# Antibody side chains at the surface of GTPase Era

The target was the bacterial GTPase Era: MVSEIVREKILERYKQEIPYSVEVVVNSFKDKGKVIVIDATIYVERESQKGIMLGKKGVAINSVGTAARKTMQNFFKKKIFLGLFVKVAKDWRSRKSQLKKFGYN

The starting antibody Fv, numbered sequentially along each chain, was: VH: EVQLVQSGAEVKKPGESLKISCKGSGYTFTLAIIGWVRQMPGKGLEWMGDIMPYQDETTYSEKFKVQVTISADKSISTAYLQWSSLKASDTAMYYCAREYFGISNPVSGAFDYWGQGTLVTVSS VL: DIVMTQTPLSLSVTPGQPASISCRSSQSLLDLSGNSWLHWYLQKPGQSPQLLIYKASNRFSGVPDRFSGSGSGTDFTLKISRVEAEDVGVYYCSQTLYSYTTFGQGTKVEIK

Predicted complex (target, then binder):
Amino acid sequence: MVSEIVREKILERYKQEIPYSVEVVVNSFKDKGKVIVIDATIYVERESQKGIMLGKKGVAINSVGTAARKTMQNFFKKKIFLGLFVKVAKDWRSRKSQLKKFGYN
Amino acid sequence: EVQLVQSGAEVKKPGESLKISCKGSGYTFTLAIIGWVRQMPGKGLEWMGDIMPYQDETTYSEKFKVQVTISADKSISTAYLQWSSLKASDTAMYYCAREYFGISNPVSGAFDYWGQGTLVTVSS
Amino acid sequence: DIVMTQTPLSLSVTPGQPASISCRSSQSLLDLSGNSWLHWYLQKPGQSPQLLIYKASNRFSGVPDRFSGSGSGTDFTLKISRVEAEDVGVYYCSQTLYSYTTFGQGTKVEIK
Repeated sequence: MVSEIVREKILERYKQEIPYSVEVVVNSFKDKGKVIVIDATIYVERESQKGIMLGKKGVAINSVGTAARKTMQNFFKKKIFLGLFVKVAKDWRSRKSQLKKFGYN
Repeated sequence: EVQLVQSGAEVKKPGESLKISCKGSGYTFTLAIIGWVRQMPGKGLEWMGDIMPYQDETTYSEKFKVQVTISADKSISTAYLQWSSLKASDTAMYYCAREYFGISNPVSGAFDYWGQGTLVTVSS
Repeated sequence: DIVMTQTPLSLSVTPGQPASISCRSSQSLLDLSGNSWLHWYLQKPGQSPQLLIYKASNRFSGVPDRFSGSGSGTDFTLKISRVEAEDVGVYYCSQTLYSYTTFGQGTKVEIK
């Protein structure tokens, strides 16, 4: 659910290959009562994509985070502390495919 | 040592504006929610709302959401409660309190530290 | 909103005797992990509130072991095994299950 909400906000705000070339991984999800503390990483394939995701002074990624957090707050009925990071993982799509092939033949 | 230090008592007239402060120290200010609680003379505790300074996110009690503004300046570890136009019925003690959600275990989920209170008196 | 109801609203106790305060919520305070987000505070005369018990039964740091909390879901109890003069004040329960906080009406504890 958390990764789906973040991916949805990326789809709404980015065009071209960005929405289809990212993977969102939830690193931690901690319910602390009134607040849920979430850390998630958006993986992109190249440094240029990371720059686009972040935007000038992080404005673009902040917009994604704010929108995602608001949607999560409506869903969970709690305050959300969302740490959202962008990292480059070259060929993550290829490596994911290779791991599946390795496991079956 | 965790401390919440509030601004001093205020004596005001109806219609005046007011901004009171709550300065946190001894902890990471952005890893906490700061709540504001009203206590009218001889009455119980009323949660007015809170702020999460890291994300500048406020939540208001329905009773108070058009009456006050809650804000924070994380660069000086300070939260604020303000009125644009005070009424005599705003006469009360106002507390700030911290709900810490940092890494420490166990997580309380409660207001673990409170300010000393700010008495606001509004009279003609 | 979740309404918190305390009983009794006032309690007069002989020093050394036990005291018990009930708090009932209009909705369950259980989360999916089995935690009840119910807390107890004491406001001594002329002082700020102070945390006694968090999540129904956990004593906050520095709180004497004569204070204990119990209950789950909707019904909660704060017990003082032997009331001392310094325990005089108003006790409040509160909930933080959702993004907002609500308090009970308070229970005033006095010494006879």

All structures and binding outcomes described here were predicted by computation, and none was measured.

## The heavy-chain CDR-H3 loop

The first variant combined heavy-chain p.Gly102Asp and p.Gly109Tyr, and was predicted to bind far more weakly than the starting design, which remained the running best. The Gly102 backbone had hydrogen-bonded to Era Lys32, while Gly109 only grazed that lysine. The variant could not be placed reliably, so its contacts were unknown. Glycine allows tight turns and close approaches, which either new side chain might have obstructed.

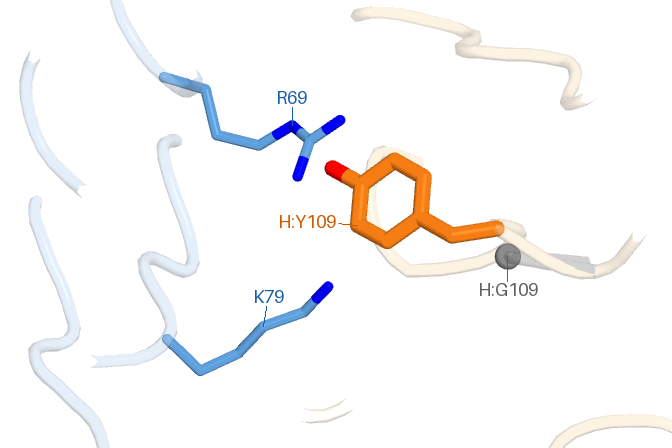
Heavy-chain p.Gly109Tyr with Era Arg69 and Lys79, the old binder laid onto the new pose, showing the old residue in gray, the new in orange and the target in blue. Each close-up shows one of several predicted models, with close polar atoms joined by dashes; the text counts only contacts that most of the models share.

Heavy-chain p.Gly102Gln with light-chain p.Asp31Asn also gave a much weaker predicted binder. Light-chain Asp31, in CDR-L1, had sat near Era's own Asp31, so an uncharged amide could in principle have eased repulsion. No dependable pose emerged to show whether it did. Disturbing the backbone bond from Gly102 to Era Lys32 was a plausible cost, although the two edits could not be separated.

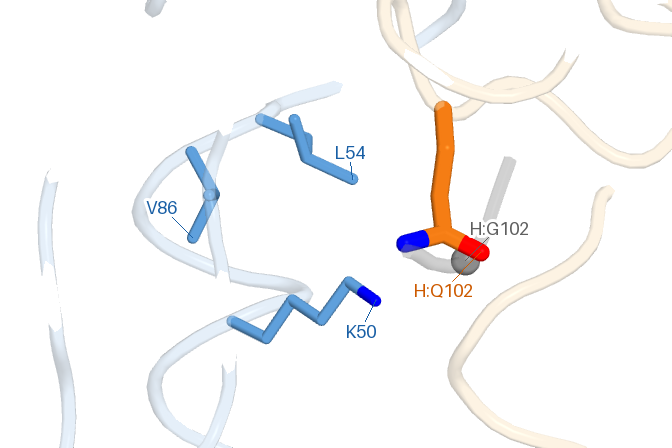
Heavy-chain p.Gly102Gln with Era Lys50, Leu54 and Val86, the old binder laid onto the new pose.

On its own, heavy-chain p.Phe101Glu was expected to weaken binding greatly. The phenylalanine had rested against Era Lys32, Val35, Val37 and Phe81, and its backbone had hydrogen-bonded to Lys32. The new complex was uncertain, but a charged carboxylate was probably a poor replacement for a ring covering such a nonpolar patch.

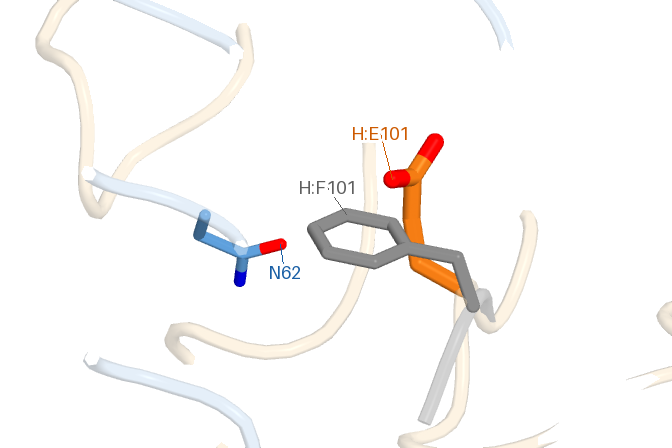
Heavy-chain p.Phe101Glu with Era Asn62, the old binder superimposed on the new pose.

## CDR-H2 and the light-chain loops

The variant carrying heavy-chain p.Met52Gln and light-chain p.Ser99Gln was predicted to bind more weakly than the running best. Met52, in CDR-H2, had lain against Era Phe81. Ser99, in CDR-L3, had touched Era Lys78 and shared a backbone-to-backbone hydrogen bond with Lys77. Neither glutamine could be positioned with confidence. Added polarity at heavy-chain position 52 may have hurt, though the light-chain edit could have contributed.

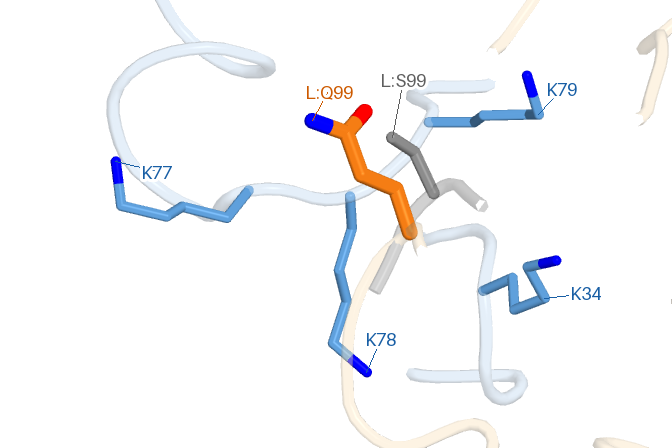
Light-chain p.Ser99Gln with Era Lys34, Lys77, Lys78 and Lys79.

Pairing heavy-chain p.Asp50Pro with light-chain p.Asp31Ile produced a far weaker predicted binder. Asp50 of CDR-H2 had formed salt bridges with Era Lys34 and Lys79. Proline removed that charge and may also have strained the backbone. Any relief from removing the light-chain acid near Era Asp31 was apparently too small to compensate, and the modelling settled on no clear arrangement.

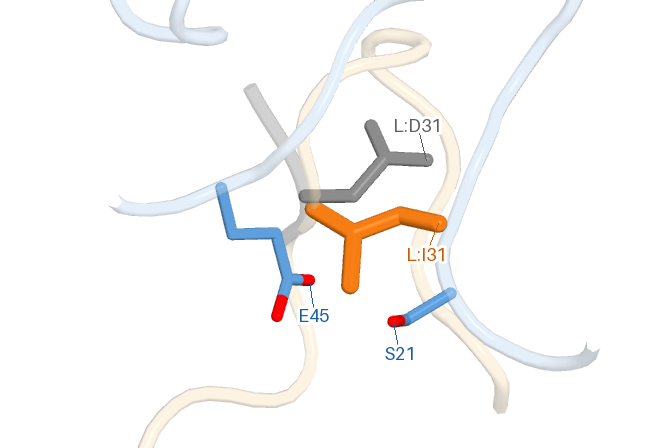
Light-chain p.Asp31Ile with Era Ser21 and Glu45, the old binder laid onto the new pose.

Light-chain p.Ser99Thr left predicted binding essentially unchanged and was not carried forward. Threonine kept the contact with Era Lys78 and added one with Lys79, but lost serine's backbone hydrogen bond to Lys77. The extra packing from a branched side chain may have roughly offset that loss.

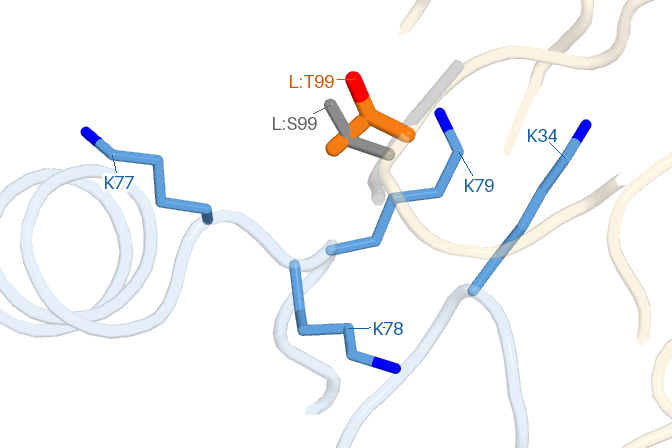
Light-chain p.Ser99Thr with Era Lys34, Lys77, Lys78 and Lys79.

With light-chain p.Tyr98Pro and p.Thr101Tyr, both in CDR-L3, the antibody was expected to bind much more weakly. Tyr98 had leaned on Era Lys77, and Thr101 had hydrogen-bonded to Era Lys34. In the absence of a trustworthy pose, two explanations stayed open: proline could have reshaped the loop while removing its aromatic contact, or tyrosine could have crowded Lys34.

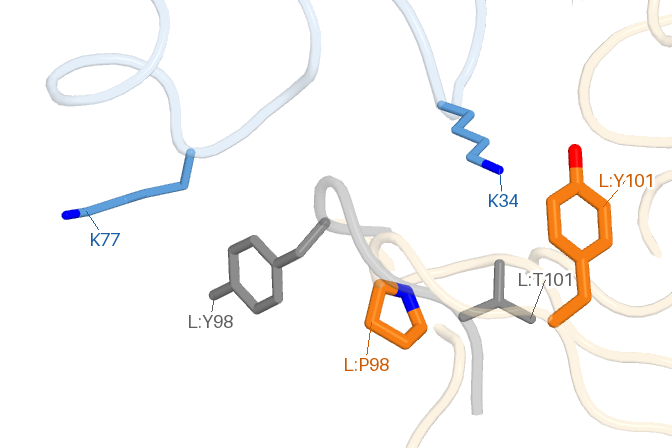
Light-chain p.Tyr98Pro and p.Thr101Tyr with Era Lys34 and Lys77.

The single edit light-chain p.Thr101Trp was predicted to make a far weaker binder. It removed the small hydroxyl group that had bonded to Era Lys34, and where the indole ring went was unresolved. Together with the preceding tyrosine variant, this suggested that the position needed a compact polar residue and had little room for an aromatic one.

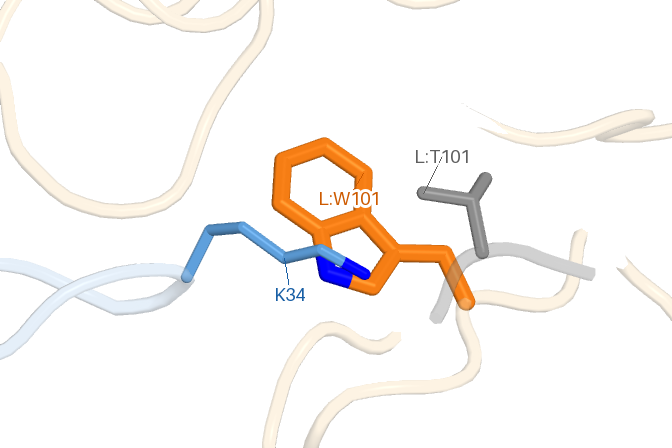
Light-chain p.Thr101Trp with Era Lys34.

## Around Era Lys34 and Lys77 to Lys79

Heavy-chain p.Glu99Arg came with light-chain p.Tyr100Met, and predicted binding fell sharply. Glu99 of CDR-H3 had lain against Era Lys34, which Tyr100 of CDR-L3 only brushed. The variant had no reliable docking geometry. Replacing an acid with a long, positive side chain beside a lysine seemed the likelier problem, but neither edit was tested alone.

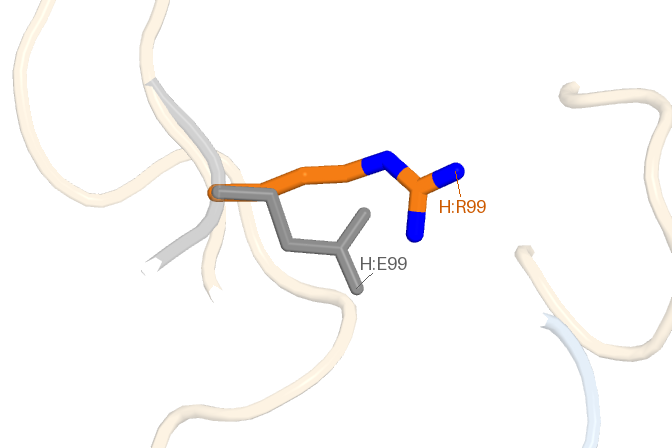
Heavy-chain p.Glu99Arg, the old binder laid onto the new pose, with no Era residue close enough to draw.

Light-chain p.Ser99Glu was expected to bind about as tightly as the running best, so serine stayed. Glutamate preserved both the backbone bond with Era Lys77 and the packing against Lys78. Nearby, light-chain Leu97 gained a backbone hydrogen bond to Lys78, and light-chain Tyr98 came to touch the same lysine. These additions brought no clear predicted benefit, and the new acid formed no salt bridge despite its positive neighbours.

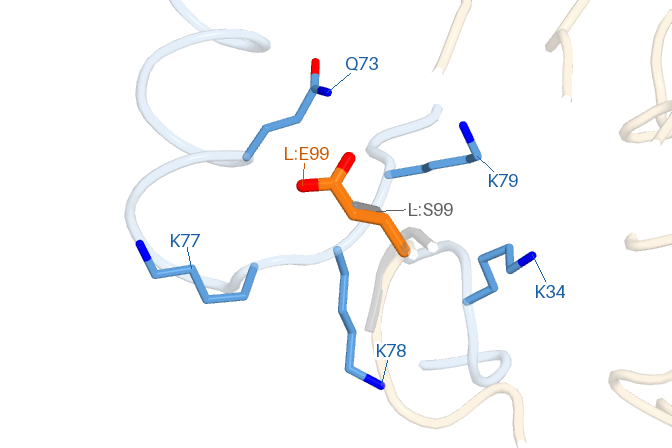
Light-chain p.Ser99Glu with Era Lys34, Gln73, Lys77, Lys78 and Lys79.

A variant with heavy-chain p.Thr59Asp and light-chain p.Thr96Trp was predicted to bind far more weakly. Thr59 in CDR-H2 had hydrogen-bonded to Era Lys79, and Thr96 in CDR-L3 had sat against Era Lys34. Their replacements could not be assigned firm contacts. An aspartate can pair with lysine, so the bulk of tryptophan was the more obvious suspect, though an altered bond at position 59 could also have mattered.

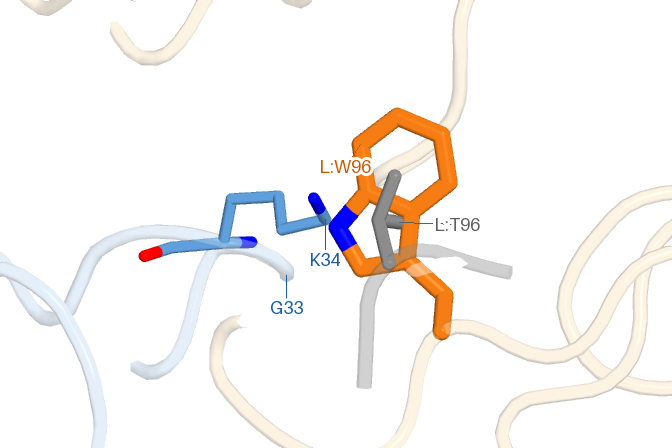
Light-chain p.Thr96Trp with Era Gly33 and Lys34.

## The nonpolar patch around Era Phe81

Heavy-chain p.Phe101Trp yielded a much weaker binder in the predictions. Phenylalanine had fitted among Era Lys32, Val35, Val37 and Phe81, whereas the tryptophan variant found no convincing placement. Since both an acid and a larger aromatic fared badly here, the site probably depended on the ring's size and shape as well as its nonpolar character.

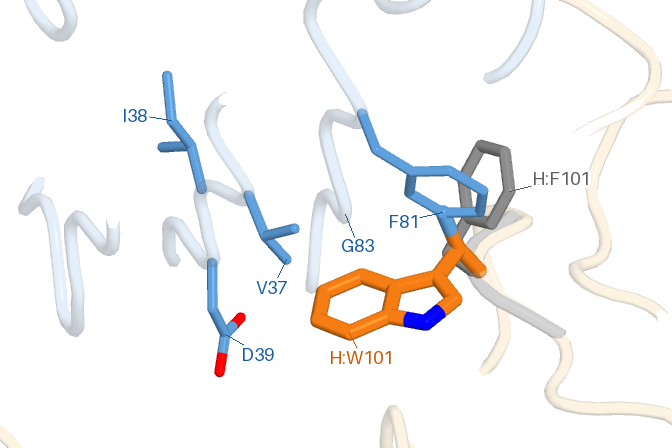
Heavy-chain p.Phe101Trp with Era Val37, Ile38, Asp39, Phe81 and Gly83, the old binder superimposed on the new pose.

After heavy-chain p.Met52Asp, binding was likewise expected to be far weaker. Methionine had offered Era Phe81 a flexible, nonpolar surface, and the pose with aspartate was too uncertain to interpret. A short, charged side chain would probably pack poorly and be costly to bury. That reading also fitted the earlier variant with polar glutamine at this position.

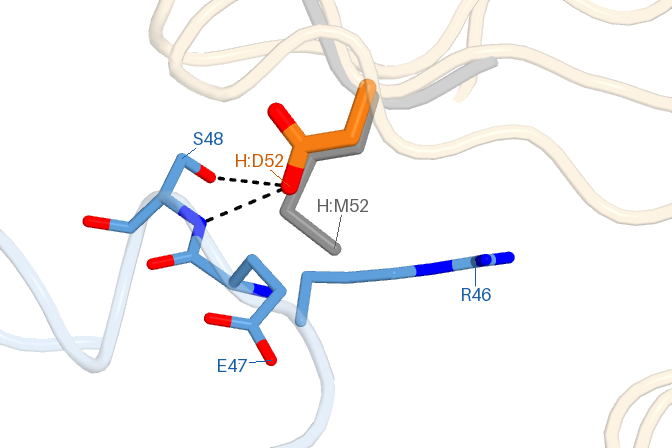
Heavy-chain p.Met52Asp with Era Arg46, Glu47 and Ser48, the old binder laid onto the new pose.

## CDR-H3 beside Era Lys32 and Lys34

Together, heavy-chain p.Glu99Lys and p.Gly109Ser were predicted to weaken binding severely. The original residues had met Era Lys34 and, only lightly, Lys32, respectively; the new contacts could not be established. As with arginine, a positive charge at position 99 may have repelled Lys34. Serine could also have hindered the loop's approach to Lys32.

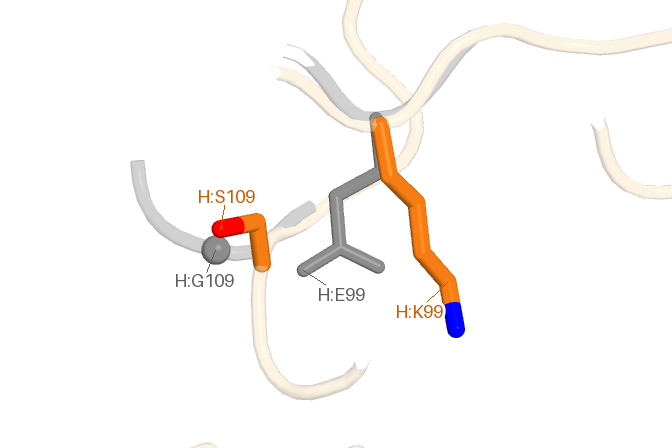
Heavy-chain p.Glu99Lys and p.Gly109Ser, the old binder laid onto the new pose, with no Era residue near enough to draw.

The combination of heavy-chain p.Glu99Asp and p.Pro106Glu was predicted to bind more tightly, and it became the running best. Asp99 kept the negative charge but only skimmed Era Lys34, while position 106 made no lasting target contact before or after.

The gains appeared elsewhere. Heavy-chain Ser108 now lay against Era Lys32 and hydrogen-bonded to its backbone, and the backbone of light-chain Ser99 bonded to Era Lys34. In exchange, Lys32 lost its hydrogen bonds to the backbones of heavy-chain Phe101 and Gly102, and its packing with heavy-chain Val107. The loop seemed to have resettled around the lysine, but whether the shorter acid, the replacement of proline or both were responsible could not be told.

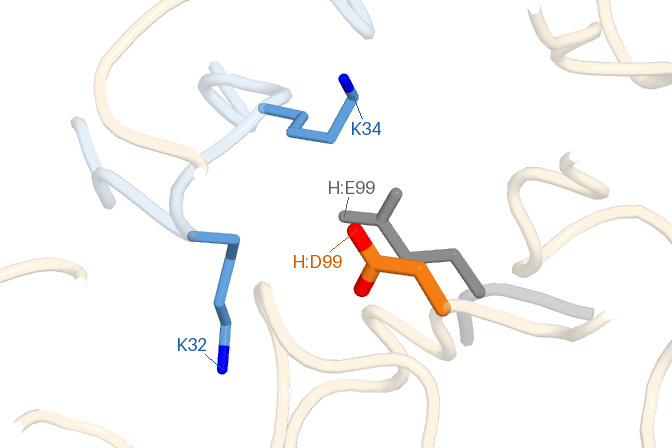
Heavy-chain p.Glu99Asp with Era Lys32 and Lys34.

## CDR-H2 along the Era strands

Added to those two edits, heavy-chain p.Gln55Tyr was expected to give a far stronger binder, and this variant became the running best. Glutamine had touched Arg69 on an Era helix. Tyrosine kept that contact, reached Era Phe81 and hydrogen-bonded to the backbone of Leu82. A broad ring tipped with a hydroxyl plausibly suited a site offering both packing surface and an accessible strand backbone.

Its neighbours adjusted too. Heavy-chain Met52 exchanged Era Phe81 for Val35, heavy-chain Asn105 gained a backbone bond to Era Lys32, and light-chain Trp37 met Era Asp31. Heavy-chain Ile33 lost a contact with Era Lys34, and heavy-chain Glu57 lost its hydrogen bond to Era Gln73.

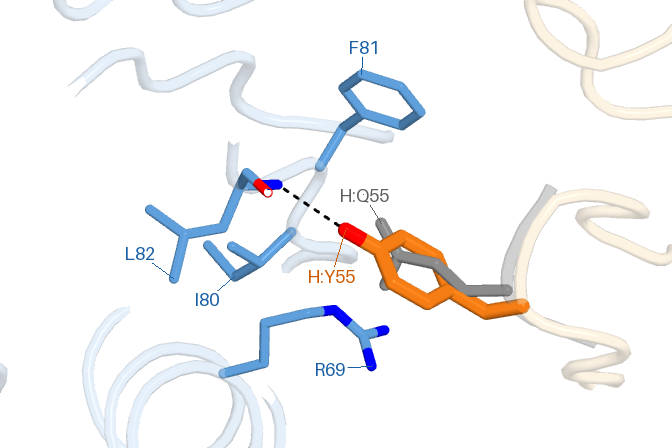
Heavy-chain p.Gln55Tyr with Era Arg69, Ile80, Phe81 and Leu82.

Heavy-chain p.Met52Leu was predicted to bind more weakly than this running best and was not kept. Methionine had spanned Era Val35 and Lys79, whereas leucine reached only Lys79. Light-chain Tyr98 also parted from Era Lys77. Light-chain Ser99 lost its packing with Era Lys78 and traded its backbone-to-backbone bond with Lys77 for a side-chain bond to that backbone. Era Lys34 regained contacts with heavy-chain Ile33 and the light-chain Ser99 backbone. Nonpolar character alone thus seemed insufficient at position 52, where methionine's unbranched reach probably mattered.

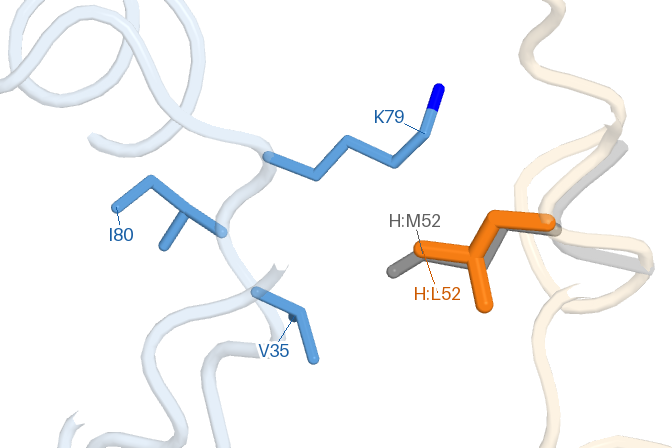
Heavy-chain p.Met52Leu with Era Val35, Lys79 and Ile80.

## The whole interface

The best design overall carried heavy-chain p.Gln55Tyr, p.Glu99Asp and p.Pro106Glu, and was predicted to bind far more tightly than the start, with a confidently modelled interface.

Its sequence was: VH: EVQLVQSGAEVKKPGESLKISCKGSGYTFTLAIIGWVRQMPGKGLEWMGDIMPYYDETTYSEKFKVQVTISADKSISTAYLQWSSLKASDTAMYYCARDYFGISNEVSGAFDYWGQGTLVTVSS VL: DIVMTQTPLSLSVTPGQPASISCRSSQSLLDLSGNSWLHWYLQKPGQSPQLLIYKASNRFSGVPDRFSGSGSGTDFTLKISRVEAEDVGVYYCSQTLYSYTTFGQGTKVEIK

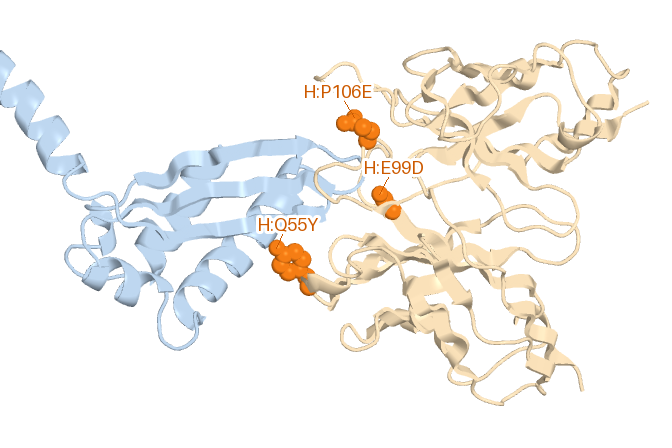
The whole final complex, with Era in pale blue, the antibody in pale orange and the side chains that differ from the start as orange spheres.

Over Era Val35, Val37 and Phe81, the predictions favored closely fitted aromatic and nonpolar side chains. Single edits supported three heavy-chain choices: phenylalanine at 101, flexible methionine at 52, and tyrosine at 55, which also bonded to the target's backbone. Heavy-chain Leu31, Ile33 and Tyr54 completed this surface but were never varied.

Around Era's positive residues, the favored design used acids and small polar groups. Heavy-chain Asp50 paired with Era Lys34 and Lys79, and heavy-chain Glu57 with Era Arg69, while heavy-chain Thr59 and light-chain Thr101 supplied hydrogen bonds. Era Lys32 was held largely by the CDR-H3 backbone, including heavy-chain Gly102 and Gly109, with help from Ser108. Light-chain position 99 accepted threonine or glutamate without a clear gain.

The predictions argued most directly against acids at heavy-chain positions 52 and 101, against even the conservative-looking leucine and tryptophan at those respective sites, and against a large ring at light-chain 101. With less certainty, because the edits came in pairs, they also discouraged a positive charge at heavy-chain 99, bulk at light-chain 96, and the loss of heavy-chain Asp50, Gly102 or Gly109.